Client: Which surface does this minibinder cover? The target is a peptidase C39 domain-containing protein from a Caldilineaceae bacterium.

Target sequence: MPSLNLTHHPQRQGADCLAACAWMALDFVGVHIRYERLLQLLKVRQGSGASFLNLALLESHFNSLSVVIAREYDDPMGLLETYLVNSYPVIASVNTIDLPYWAGEAVDHAVVIAGLDEATLLIYDPWFTAPQTVASIQFESAWMRHTFLYAIITKRA

Starting binder: MSKELEVFRLPAKGLSEEQLEFLRRFVKGDEELLEEAIRRYERSGVDASKLVNFLMRMPELIEFVFFSDDGSFYVVMYVREIYV

Backbone model:
């Protein structure tokens, strides 16, 4: 399965991961916004970040957007495949302890999933400046810690 | 951070004996607590067998289980609001 071609937008401050993930997803659907305004819209607080549910505020501010936020207990990896095949990047809430490229650091974090190939995920993690690859079983473990919480940002028809 | 509950009605039909035995370990049998939880937190749209399999991996999320005389388990579980 081919990967989605995201522009990697690293976070600019330590608590900005949700805003950076949102920026990558918005850029992918052709919505352009200044980073500082995105921080304001998502109510990001320096040092504590933002509630993952705050992604829904984008729908309130942009009537052209649809934001789905949900948890997928039934088939989380199949859900990722379905969205990626249909060209929807997936924002996921994870704990980084199960992600090998975090080297044992345990942080509540957001990442964007852009590809899935033979049990390997392509992840745009805003803490880093380049995409990462992770075994899907390791990612599933990291995602399970946050009860498979995810978001999809799309344009309305 | 804040805690949130979700309540799922899981028909016993279609669950394996291992899954049923797992759920029975958490049954507390207080209908008054269940009625309040259903009013506030009931969700639908999950596969019962897959949810039980998830909970067997994460049993600490279970607040309690109630077995109804309609043949269903009601599972009350914690989900937390997550800040990132």
């Amino acid at each position: 399965m081919p990967s989605l071609n995201l522009t990697h937008h690293p976070q600019r401050q330590g608590a900005d991961c949700l805003a950076a993930c949102a920026w990558m997803a918005l850029d992918f659907v052709g919505v352009h916004i200044r980073y500082e305004r995105l921080l304001q819209l998502l109510k990001v607080r320096q040092g504590s970040g933002a509630s993952f549910l705050n992604l829904a505020l984008l729908e309130s501010h942009f009537n052209s957007l649809s934001v789905v936020i949900a948890r997928e207990y039934d088939d989380p990896m199949g859900l990722l495949e379905t969205y990626l095949v249909n060209s929807y990047p997936v924002i996921a809430s994870v704990n980084t302890i199960d992600l090998p490229y975090w080297a044992g650091e345990a942080v509540d974090h957001a990442v964007v999933i852009a590809g899935l190939d033979e049990a390997t995920l392509l992840i745009y993690d805003p803490w880093f400046t380049a995409p990462q690859t992770v075994a899907s079983i390791q990612f599933e473990s990291a995602w399970m810690r946050h009860t498979f919480l995810y978001a999809i940002i799309t344009k309305r028809a | 951070m804040s805690k949130e509950l979700e309540v799922f009605r899981l028909p016993a039909k279609g669950l394996s004996e291992e899954q049923l035995e797992f759920l029975r370990r958490f049954v507390k049998g207080d209908e008054e607590l269940l009625e309040e939880a259903i009013r506030r937190y009931e969700r639908s749209g999950v596969d019962a067998s897959k949810l039980v399999n998830f909970l067997m991996r994460m049993p600490e999320l279970i607040e309690f289980v109630f077995f109804s005389d309609d043949g269903s388990f009601y599972v009350v579980m914690y989900v937390r609001e997550i800040y990132v």

Consultant: The binder's strands and third helix cover the target loop bearing Y73 and D74 and the helix bearing M144. Its tail runs past target R71 and H146 to A50, S51 and F52. Every statement about binding here rests on a computed assessment of a modelled structure, with nothing measured.

Client: The backbone of binder loop residue D47 hydrogen-bonds to target D74. Is D47→R likely to hurt the interaction?

Consultant: No, it is predicted to help, and this mutant becomes the current lead. Arginine keeps the backbone bond, lies against D74 and forms a salt bridge with it. Replacing a like charge with an opposite one probably explains the gain.

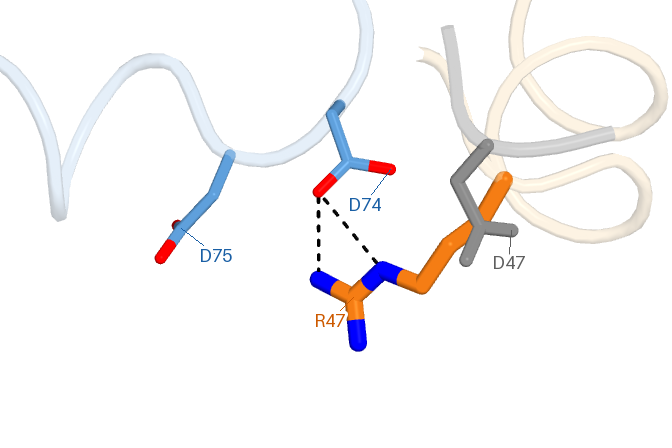
D47→R near target D74 and D75, with the old side chain gray, the new one orange and target residues blue. The close-ups each come from a single predicted structure, whose polar contacts are dashed; only those that persist from model to model count as bonds in the text.

Client: Binder V79, in the tail, rests against target R71. How would you classify V79→M?

Consultant: As affinity-reducing in the predictions. Methionine keeps that contact and also reaches target T147, so the contacts don't explain the loss. Compact, branched valine may hold the tail steadier.

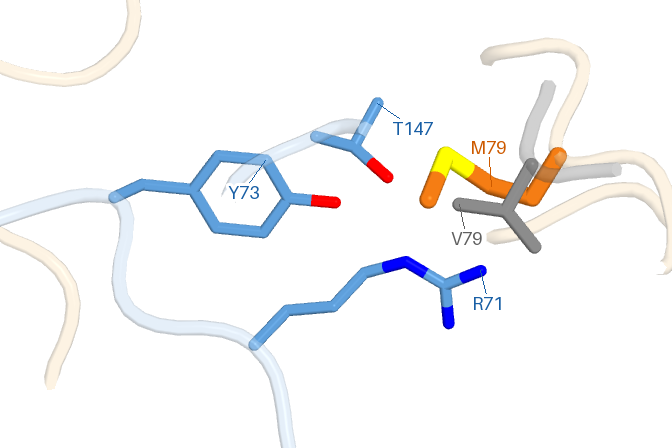
V79→M with target R71, Y73 and T147.

Client: E6, on the binder's first strand, hydrogen-bonds to target Y73. Does E6→Y bind less well than the current lead?

Consultant: Yes, far less well, as modelled. Tyrosine only grazes target R71 and Y73, the hydrogen bond disappears, and binder F8 loses its contact with Y73. The bulky ring seems to disturb the fit there.

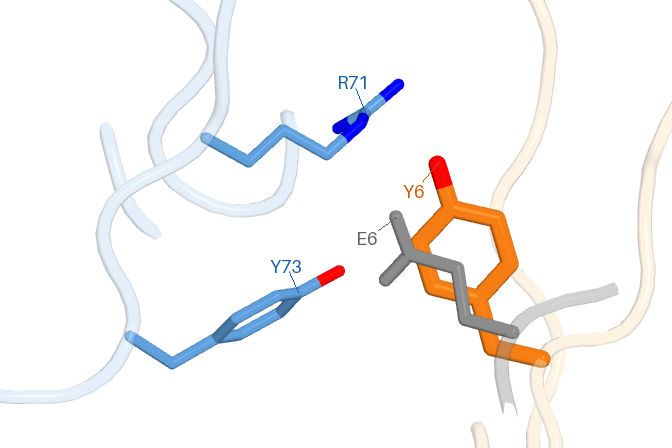
E6→Y with target R71 and Y73.

Client: Binder R47 holds target D74 through both backbone and side chain. Does R47→G lose affinity?

Consultant: Yes, a loss is predicted. Glycine retains only the backbone bond, which suggests that arginine's packing and salt bridge supply its advantage.

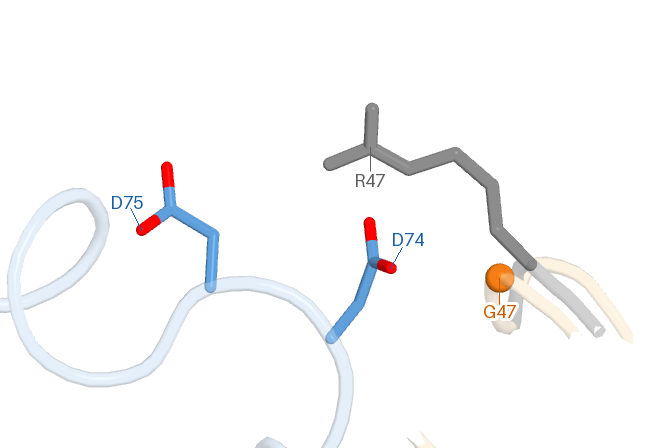
R47→G beside target D74 and D75.

Client: Binder loop residue L61 just brushes target T147. Could you tell me whether L61→E would hurt?

Consultant: Yes, it is expected to. Glutamate is equally marginal at T147, but binder R80 loses its salt bridge to target D108, so the harm may be indirect.

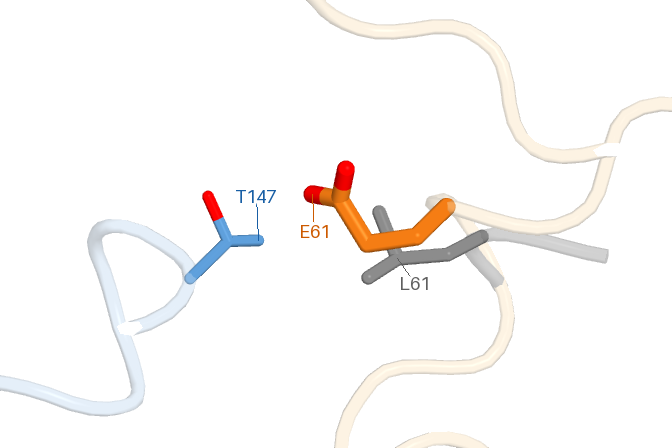
L61→E beside target T147.

Client: K50, on the binder's third helix, leans on target D74. Is K50→R enhancing, reducing or neutral?

Consultant: Affinity-enhancing, by prediction, so it joins R47 in the current lead. Arginine still touches D74, adds a hydrogen bond to its backbone and forms a salt bridge with target D75. Its broad guanidinium group probably engages this acidic loop more fully than lysine's amine.

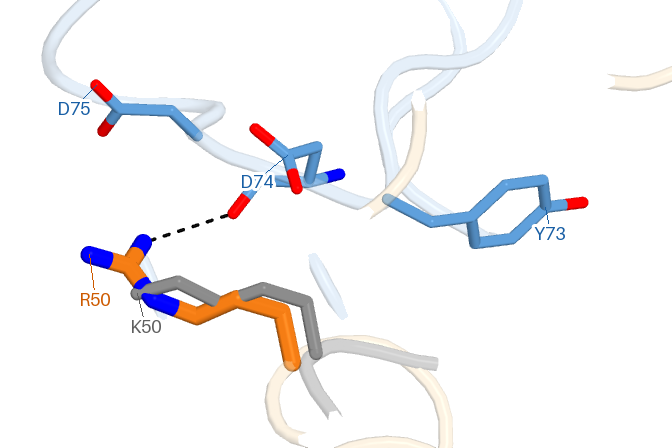
K50→R with target Y73, D74 and D75.

Client: Binder loop residue M58 sits against target M144. Is M58→Y a weaker binder than the current lead?

Consultant: Yes, it is computed to be much weaker. Tyrosine still meets M144, but binder V46 loses contact with target D74. A rigid ring replacing a flexible chain may shift how the binder sits.

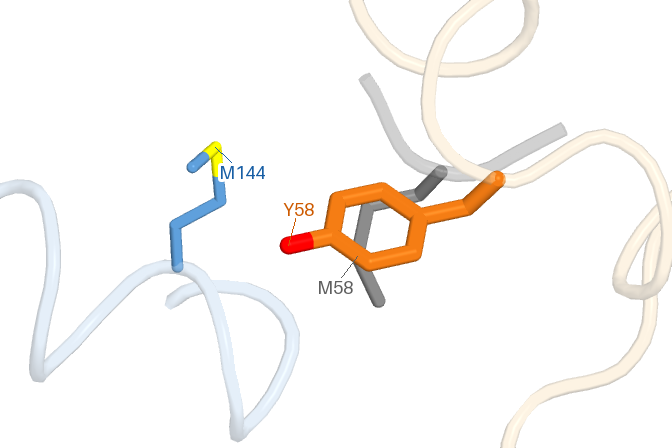
M58→Y beside target M144.

Client: Binder I82 pairs its backbone with target F52 and nestles against target H146 and L149. Does I82→V cost affinity?

Consultant: Yes, predicted affinity falls. Valine keeps all those partners, but with one carbon fewer it probably fills the space less snugly.

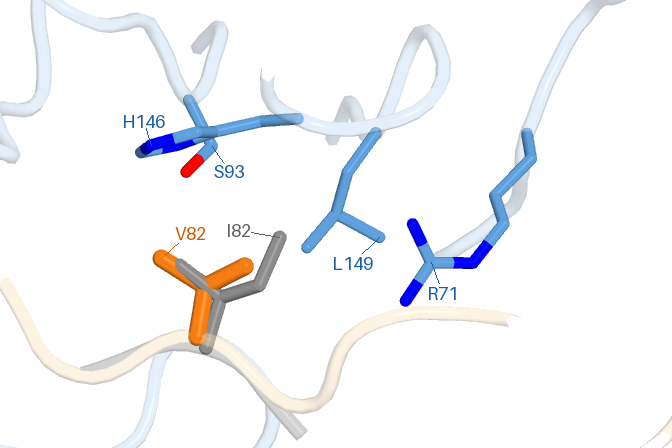
I82→V among target R71, S93, H146 and L149.

Client: Binder R47 has its salt bridge and backbone bond to target D74. Would R47→K harm the interaction?

Consultant: Yes, in the model it does. Lysine touches D74 but makes neither bond. Binder V46 also leaves target Y73 and D74, and binder R50 loses its bridge to target D75. Arginine's shape appears to matter along with its charge.

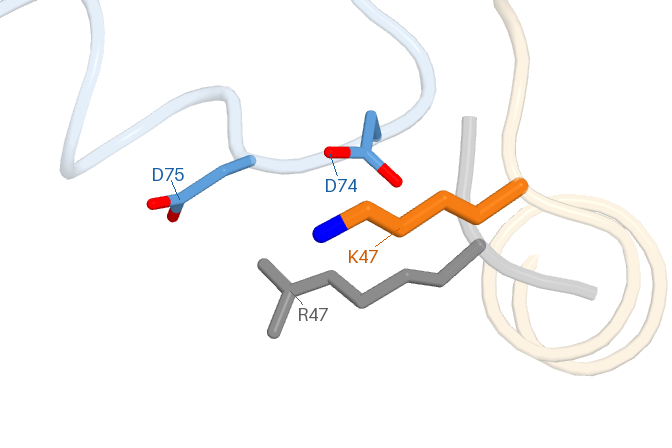
R47→K near target D74 and D75.

Client: Returning to binder E6 and its hydrogen bond to target Y73, how would you class E6→W?

Consultant: As strongly affinity-reducing in the predictions. This mutant cannot be placed reliably on the target, so its contacts are unknown. As with tyrosine, a large ring may be a poor substitute for glutamate's hydrogen bond.

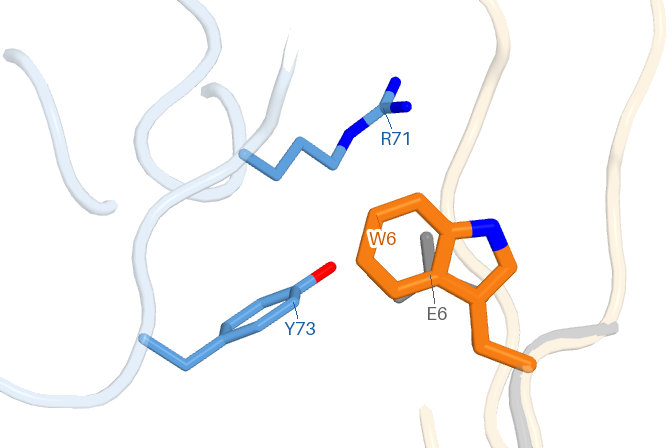
E6→W laid onto the earlier design's pose, with target R71 and Y73.

Client: The side chain of binder I82 lies against target H146 and L149. Does I82→E bind less well than the current lead?

Consultant: Yes, predicted binding is far poorer. Glutamate touches H146 but loses L149 and the backbone bond to target F52, and it presses against negatively charged target D108. Binder R80 gains contacts with target H146 and T147, while binder V46 and R50 lose some along the acidic loop. Charge repulsion and lost hydrophobic packing are the likely causes.

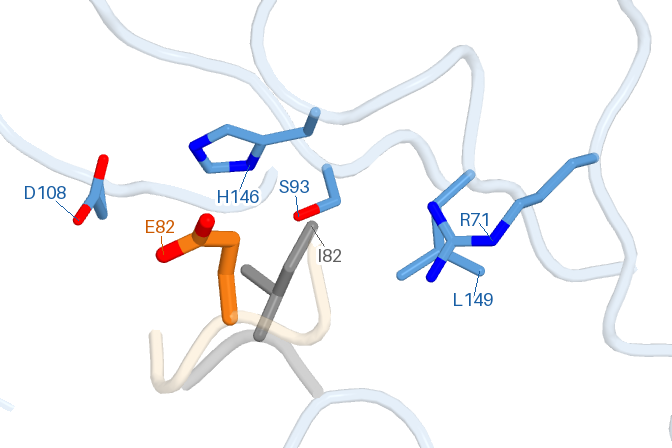
I82→E among target R71, S93, D108, H146 and L149.

Client: R57, on the binder's third helix, lies along target M144. Does R57→N give up affinity?

Consultant: Yes, computed affinity drops. Asparagine still reaches M144, though its short polar side chain may cover methionine less well than arginine's long hydrocarbon stem.

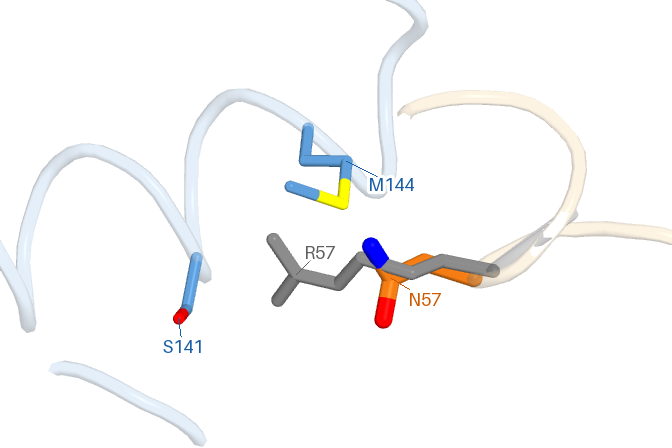
R57→N with target S141 and M144.

Client: Binder E81 touches target S51 and hydrogen-bonds to it. Is E81→Q likely to do harm?

Consultant: Yes, binding is expected to weaken. Glutamine keeps no consistent contact with the target. The two are similar in size, so the charged carboxylate is probably the better partner for serine.

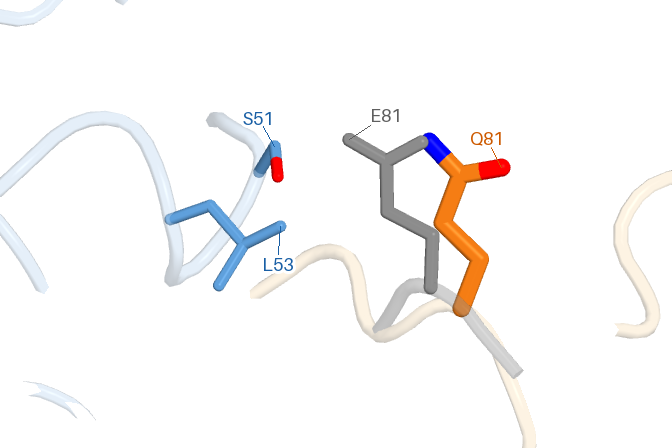
E81→Q near target S51 and L53.

Client: Binder loop residue G45 skims target D74, while binder I82 meets target F52, H146 and L149. Which class fits G45→M + I82→H?

Consultant: Strongly affinity-reducing, as modelled. Methionine also only skims D74. Histidine keeps the F52 backbone bond and the H146 contact but loses L149. That fits a preference for isoleucine, although the blame cannot be divided between the changes.

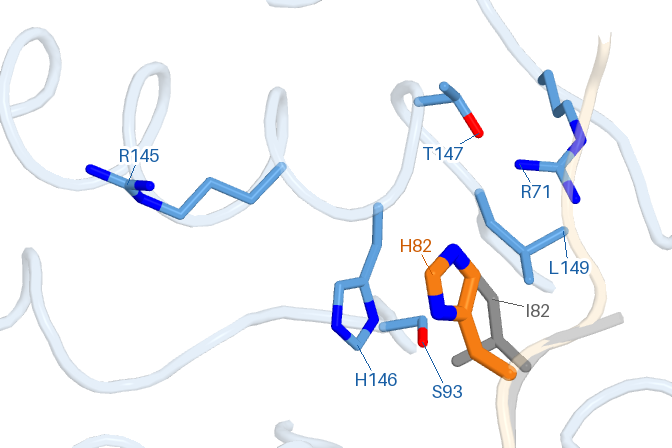
I82→H among target R71, S93, R145, H146, T147 and L149.

Client: F66, on the binder's second strand, has no lasting target contact, and M77, on its third, touches target Y73. Does F66→E + M77→I bind less well than the current lead?

Consultant: No, it is predicted to bind better, and both changes are carried forward. Glutamate likewise stays off the target, and isoleucine keeps the Y73 contact. Branched isoleucine suits strands and may steady this one, but neither change can be credited alone.

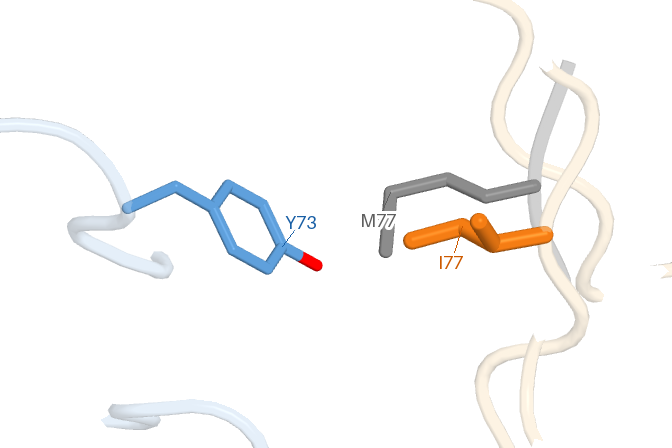
M77→I beside target Y73.

Client: Binder L51, on the third helix, touches target Y73. Binder V84 fits against target C17, L18, D108 and H109 and pairs its backbone with target A50. Does L51→A + V84→A lose affinity?

Consultant: No, predicted affinity is about the same, and the current lead stays. Binder A51 only grazes target Y73 and D74, while A84 keeps just the A50 bond and H109. Binder V46 loses its contact with D74, and R47 its bonds to it. However, binder S49 and R50 gain backbone bonds to D74, and binder R57 forms a salt bridge with target E140, which may offset the losses.

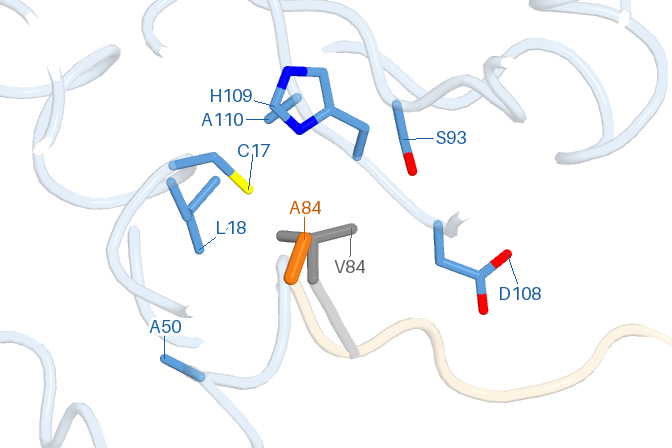
V84→A among target C17, L18, A50, S93, D108, H109 and A110.

Client: Which design comes out best overall?

Consultant: The one carrying D47→R + K50→R + F66→E + M77→I. It is predicted to bind far better than the start, with a confidently modelled interface.

Final binder: MSKELEVFRLPAKGLSEEQLEFLRRFVKGDEELLEEAIRRYERSGVRASRLVNFLMRMPELIEFVEFSDDGSFYVVIYVREIYV

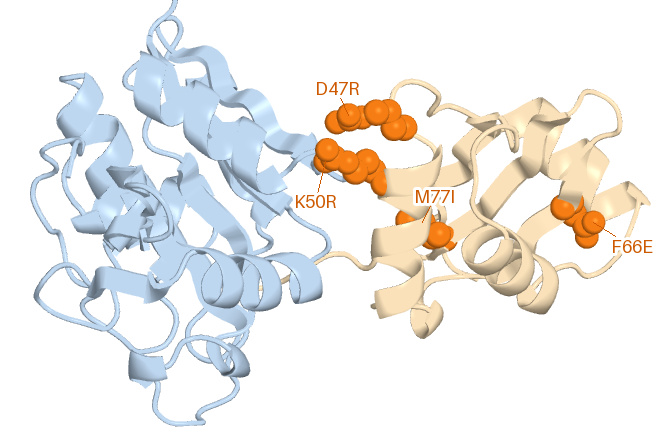
The final complex, with the target pale blue, the binder pale orange and side chains that differ from the start as orange spheres.

Client: What does this target want from a binder?

Consultant: The predictions favor arginines at binder positions 47 and 50, facing the acidic loop around target D74. Lysine does less well at both. Around target Y73, they favor a hydrogen-bonding glutamate at binder position 6, alongside hydrophobic contacts from binder F8, V46, L51, F54 and I77. Over target M144, they favor the long, flexible side chains of binder R57 and M58.

In the binder's tail, they favor valine at 79, glutamate at 81 for target S51, and isoleucine at 82 against target H146 and L149. The best design also keeps binder R80 bridged to target D108, and backbone bonds from binder positions 82 and 84. Alanines at 51 and 84 are tolerated together. The predictions argue against aromatic rings at binder positions 6 and 58, glutamate at 61, and a smaller or acidic side chain at 82.